# Side-chain swaps in a nanobody against a DUF4259 protein

## The starting design

The starting design was a nanobody seated on a largely helical face of its target, a DUF4259 domain-containing protein from Gammaproteobacteria. Nothing was tested in the laboratory: all structures and effects on binding were computed.

Target: MAMGTWSFGNFDNDDAADHIAEIGQQLIGQIKEIIANDSKLEPDEPESAIVLCNMEILCCLVDGIKTRDVFLPLGPLPTGDTVKQWKEKYLTIWDSYIDGLAPDKEYKQLRRQIISETFDRFLFLVSYRESA

Starting binder: QVQLQESGGGLVQPGGSLRLSCAASGFIDGIWGMRWYRQAPGEEREFVAFIFTLDDSTNYADSVKGRFTISRDNGKNTLYLQMNSLKPEDTAVYFCVAGPLFSSNSWGQGTQVTVSS

Predicted starting complex, target first:
């Protein structure tokens, strides 16, 4: 406890900080890899769901672990401008392919709103961290 | 946690207007989005409008687009819903919802809007 530890919580030490930073970077890395490949963003491809899931997981980690008054060290986050570009690309591809899946009109509307909000929540997170 | 208090509901004739307010208090830092939902008797809650707090961009349900406007005051502690050209099918309890980054969504108690001749 003499080195690299600053409180009693499971995340109050250097080893835990390194561990969660690796997890954060793996989640971000998957987003980057998938978004770089247009065909993986088609609405019926499983990878398109992973992008949304990973952004939500990152937000949940910050929410769930931050209760110890220490910001979770997820490693380098994408810039706000990058997240805006990701949102635009994702929705452009989603919009161009979704009707080919014959979605219910209400589902299409509500799903698009949820996708948009998922990117907005993550955009808020990375922008909040930049200003801190 | 965030506390939300709606006001401005009431009885109005078709074609009329109402303005709902939602005052946010408590721990309001990190609220990334705010919403209005509504629920008519015997129905599930329905999304009405969303505002993103970073840039105040908005989204609306198709059923209210062009008639309803979501907004916030300059102090950013009060959410509004301006409802114009009201129809009987807009009759519902309207809920204000805040999404803090650092905790679960917070819901107000709701305010009744009744559109009847």

Numbering runs sequentially along each chain rather than by an antibody scheme.

In CDR1, W32 lay against target E117, D120, R121 and F124, R35 formed a salt bridge with target E117, and D29 hydrogen-bonded to target Y128. In CDR2, F50, F52 and L54 followed the target helix from E117 to S127. In CDR3, L101 and F102 covered a hydrophobic patch formed by target V62, F124, L125 and Y128. At the other end, binder F47 and N59 met target Q113, and binder D62 met target Q109.

## Step 1: D29V

D29V came out far behind the start in the prediction. The aspartate had rested against target Y128 and hydrogen-bonded to it, a bond that valine's branched, nonpolar side chain cannot make. The variant could not be placed reliably, so its contacts were unknown.

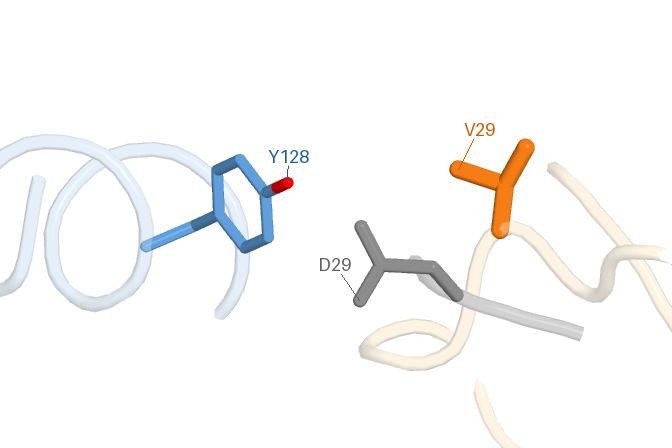
D29V laid onto the earlier pose beside target Y128, with the old side chain gray, the new one orange and the target blue. These views use one predicted model apiece and draw its polar contacts as dashes; the text goes by what most predictions agree on, which may be fewer bonds.

## Step 2: D29H

With D29H, predicted binding was about unchanged, and the start was retained. Histidine made no lasting target contact, so the aspartate's bond to target Y128 appeared dispensable. Valine's penalty may instead have come from its shape or lack of polarity.

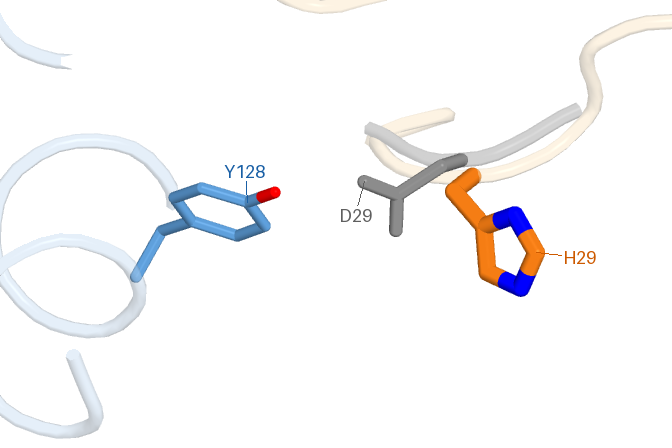
D29H beside target Y128.

## Step 3: W32Y

The calculation disfavored W32Y. Tyrosine stayed against target R121 and F124 but lost E117 and D120, while binder L101 gained a backbone hydrogen bond to target R121. The single ring probably covered too little of the helix that tryptophan's double ring had spanned.

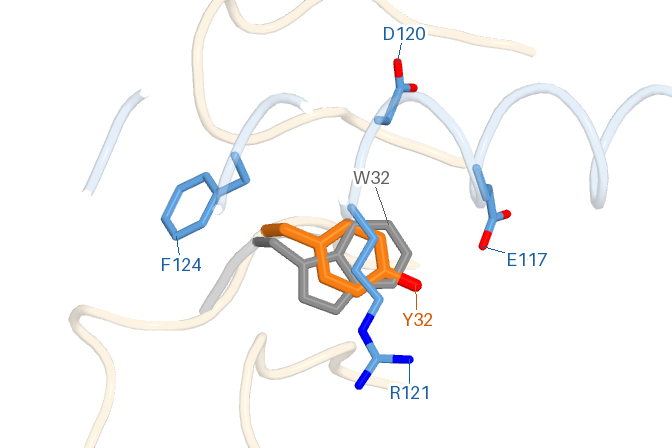
W32Y with target E117, D120, R121 and F124.

## Step 4: N105D

N105D was predicted to bind better and became the best design so far. Neither side chain at this CDR3 position held a target contact, although binder L101 now also lay against target Y128. The added negative charge may have acted through loop shape or longer-range electrostatics; the contacts left the cause open.

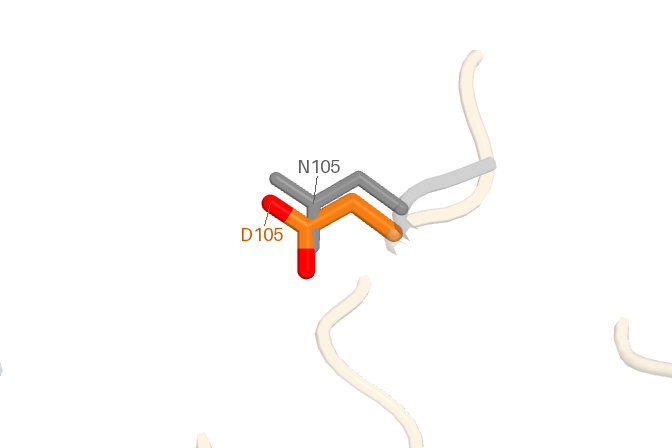
N105D, with no target residue near enough to draw.

## Step 5: L54V

Made on the N105D design, L54V was strongly disfavored by the calculation. Leucine had reached from CDR2 to target L123 and S127, whereas valine met F124 instead. Binder L101 also lost target Y128, and binder F102 lost a contact with target F71. The shorter side chain apparently unsettled packing beyond its own site.

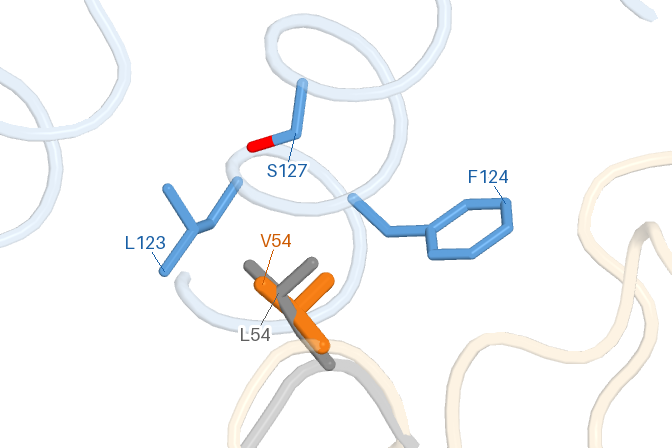
L54V with target L123, F124 and S127.

## Step 6: L54T

L54T also fell far behind the best design so far in the prediction. Threonine gave up target L123 and S127 and only grazed F124, and binder L101 again lost target Y128. Valine and threonine differ in polarity but both are short and branch near the backbone, suggesting that leucine's reach and shape mattered.

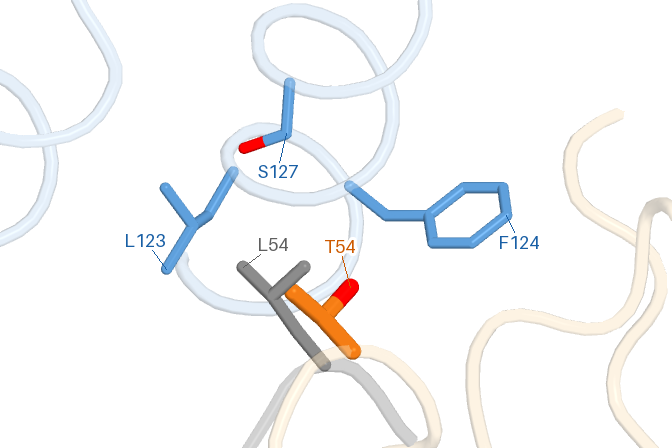
L54T with target L123, F124 and S127.

## Step 7: F50M

Predicted binding was much worse with F50M. The CDR2 ring had rested on target E117, while methionine lay against D120. A backbone hydrogen bond formed between binder L101 and target R121, and one between binder D62 and target Q109 disappeared. A flexible chain may have supported this part of the interface less well than a flat ring.

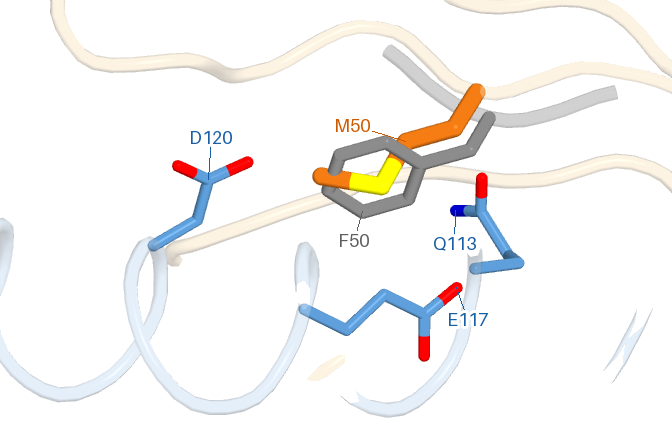
F50M with target Q113, E117 and D120.

## Step 8: G30N

G30N came out level in the prediction and was not kept. Glycine in CDR1 had only brushed target F124 and Y128. Asparagine lay against Y128 and hydrogen-bonded to it, and binder F50 picked up target Q113. The extra contacts may have been offset by the cost of stripping water from an amide or losing glycine's backbone freedom.

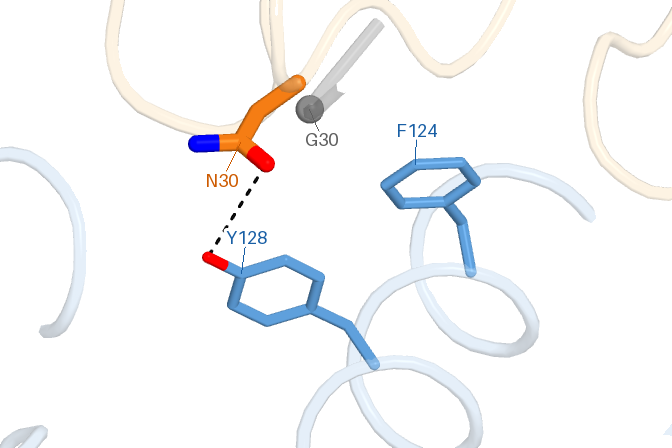
G30N with target F124 and Y128.

## Step 9: W32N

The calculation put W32N far behind the best design so far. A small polar amide replaced the broad ring lying across the target helix, and no trustworthy pose emerged. Together with the milder loss from tyrosine, this suggested that the site rewarded a large aromatic surface.

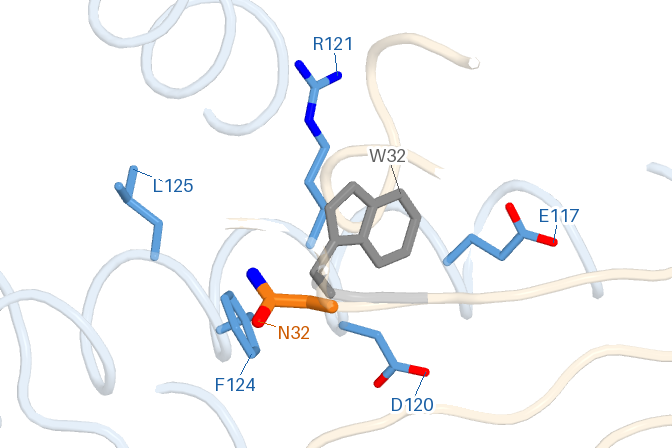
W32N laid onto the earlier pose, with target E117, D120, R121, F124 and L125.

## Step 10: F50Y

F50Y came out ahead in the prediction and was carried forward with N105D. Tyrosine preserved the contact with target E117, added Q113 and hydrogen-bonded to D120. Unlike methionine, it kept the ring while offering a hydroxyl to the target's carboxylate, a likely reason for the gain.

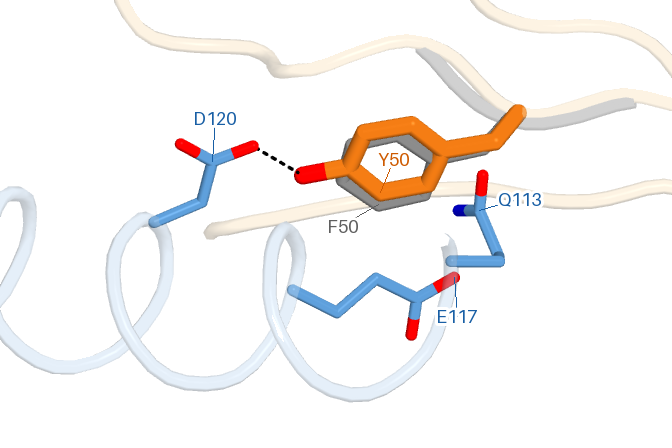
F50Y with target Q113, E117 and D120.

## Step 11: D56G

Against the F50Y/N105D design, D56G was predicted to bind much worse. Neither residue at this CDR2 position touched the target consistently, yet the pose shifted, and binder D62 lost both its packing and its backbone hydrogen bond with target Q109. Glycine may have loosened the loop, or the lost charge may have mattered.

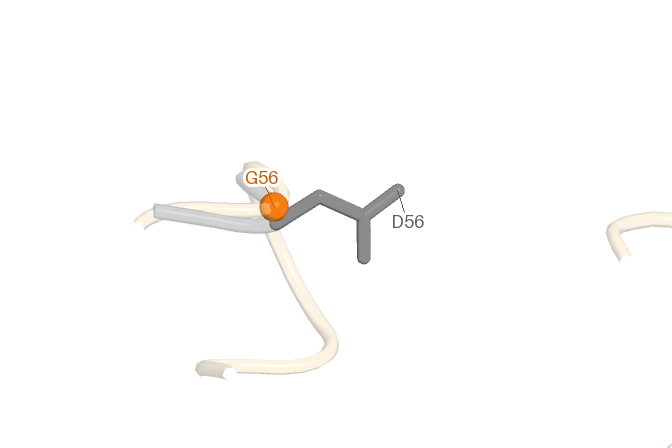
D56G, with the old binder laid onto the new pose.

## Step 12: F102I

F102I was heavily disfavored by the calculation. Phenylalanine in CDR3 had bridged target V62 and Y128, and with isoleucine the binder's placement became uncertain. Isoleucine is hydrophobic but shorter and not flat, so hydrophobicity alone seemed insufficient.

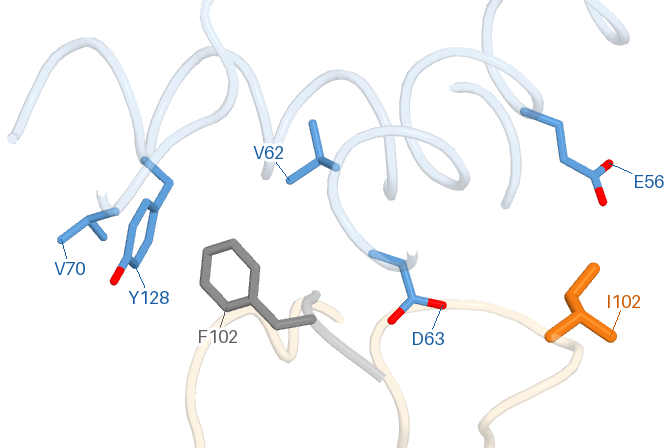
F102I laid onto the earlier pose, with target E56, V62, D63, V70 and Y128.

## Step 13: F102Y

The prediction placed F102Y far behind as well. Tyrosine only skimmed target V62, D63 and Y128. Elsewhere, binder L54 and N59 lost their packing against target S127 and Q113, respectively, and binder D62 lost its backbone bond to target Q109. The hydroxyl probably added bulk or polarity that this patch could not accommodate, although the same swap had helped at binder position 50.

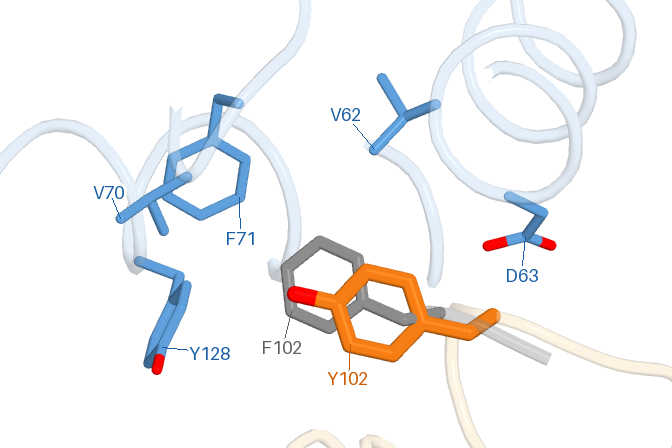
F102Y with target V62, D63, V70, F71 and Y128.

## Step 14: P100V

The calculation favored P100V, which joined F50Y/N105D in the best design so far. Proline had made no stable target contact, and valine only brushed target D63. Binder F27, R35 and F47 gained packing against target Y128, E117 and L110, respectively. Meanwhile, binder L54 left target S127, and binder S103 lost its backbone hydrogen bond to target D63. Removing proline's backbone constraint may have let CDR3, and with it the whole binder, settle differently.

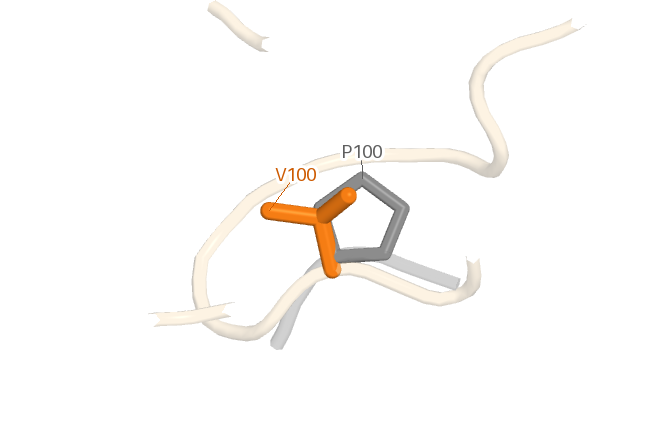
P100V, with no target residue near enough to draw.

## Step 15: D29E

D29E made little difference to predicted binding and was not adopted. By now the aspartate only grazed target F124 and Y128, and the longer glutamate did the same. As with histidine, this fitted a peripheral site tolerant of several polar side chains.

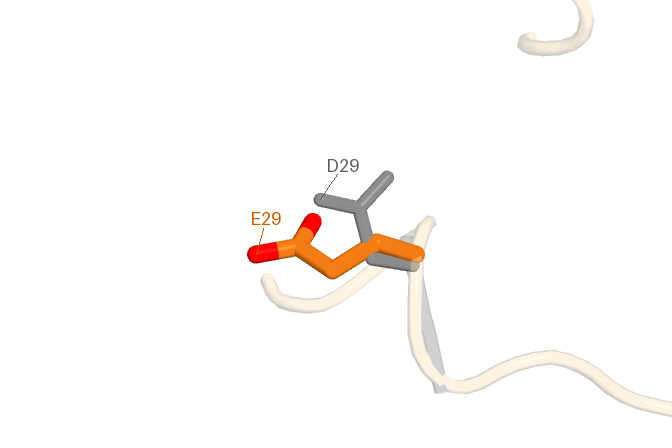
D29E, with no target residue near enough to draw.

## The final design: F50Y/P100V/N105D

The best design overall carried F50Y/P100V/N105D. It was predicted to bind far better than the start, with a confidently modelled interface.

Final binder: QVQLQESGGGLVQPGGSLRLSCAASGFIDGIWGMRWYRQAPGEEREFVAYIFTLDDSTNYADSVKGRFTISRDNGKNTLYLQMNSLKPEDTAVYFCVAGVLFSSDSWGQGTQVTVSS

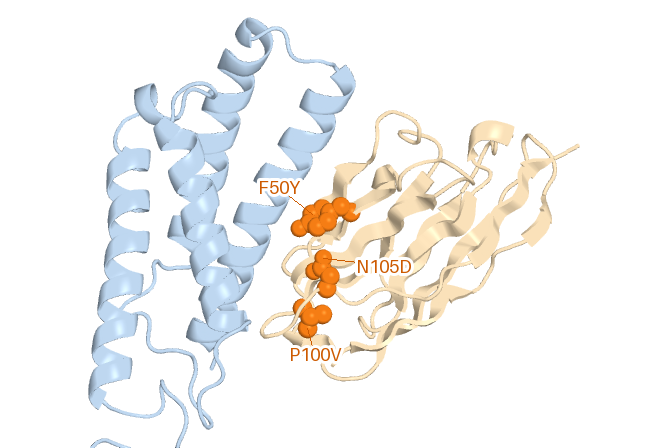
The final complex, with the target pale blue, the binder pale orange and the F50Y/P100V/N105D side chains as orange spheres.

## What this target wants from a binder

The predictions favored broad side chains along the target helix from Q113 to Y128. On the binder, that meant tryptophan at 32 across target E117, R121 and F124, tyrosine at 50 bonding to target D120, and leucine at 54 reaching target L123. Phenylalanine was preferred at binder 102, against target V62, F71 and Y128. Binder R35, F47, F52, N59 and L101 also carried the interface, though they were never varied.

Away from the main contacts, the calculation favored valine at binder 100 and aspartate at 56 and 105, probably for indirect reasons. It argued against smaller side chains at binder 32, short branched ones at 54, methionine at 50, isoleucine or tyrosine at 102, valine at 29 and glycine at 56. Hydrogen bonds to target Y128 from binder 29 or 30 brought no clear predicted advantage.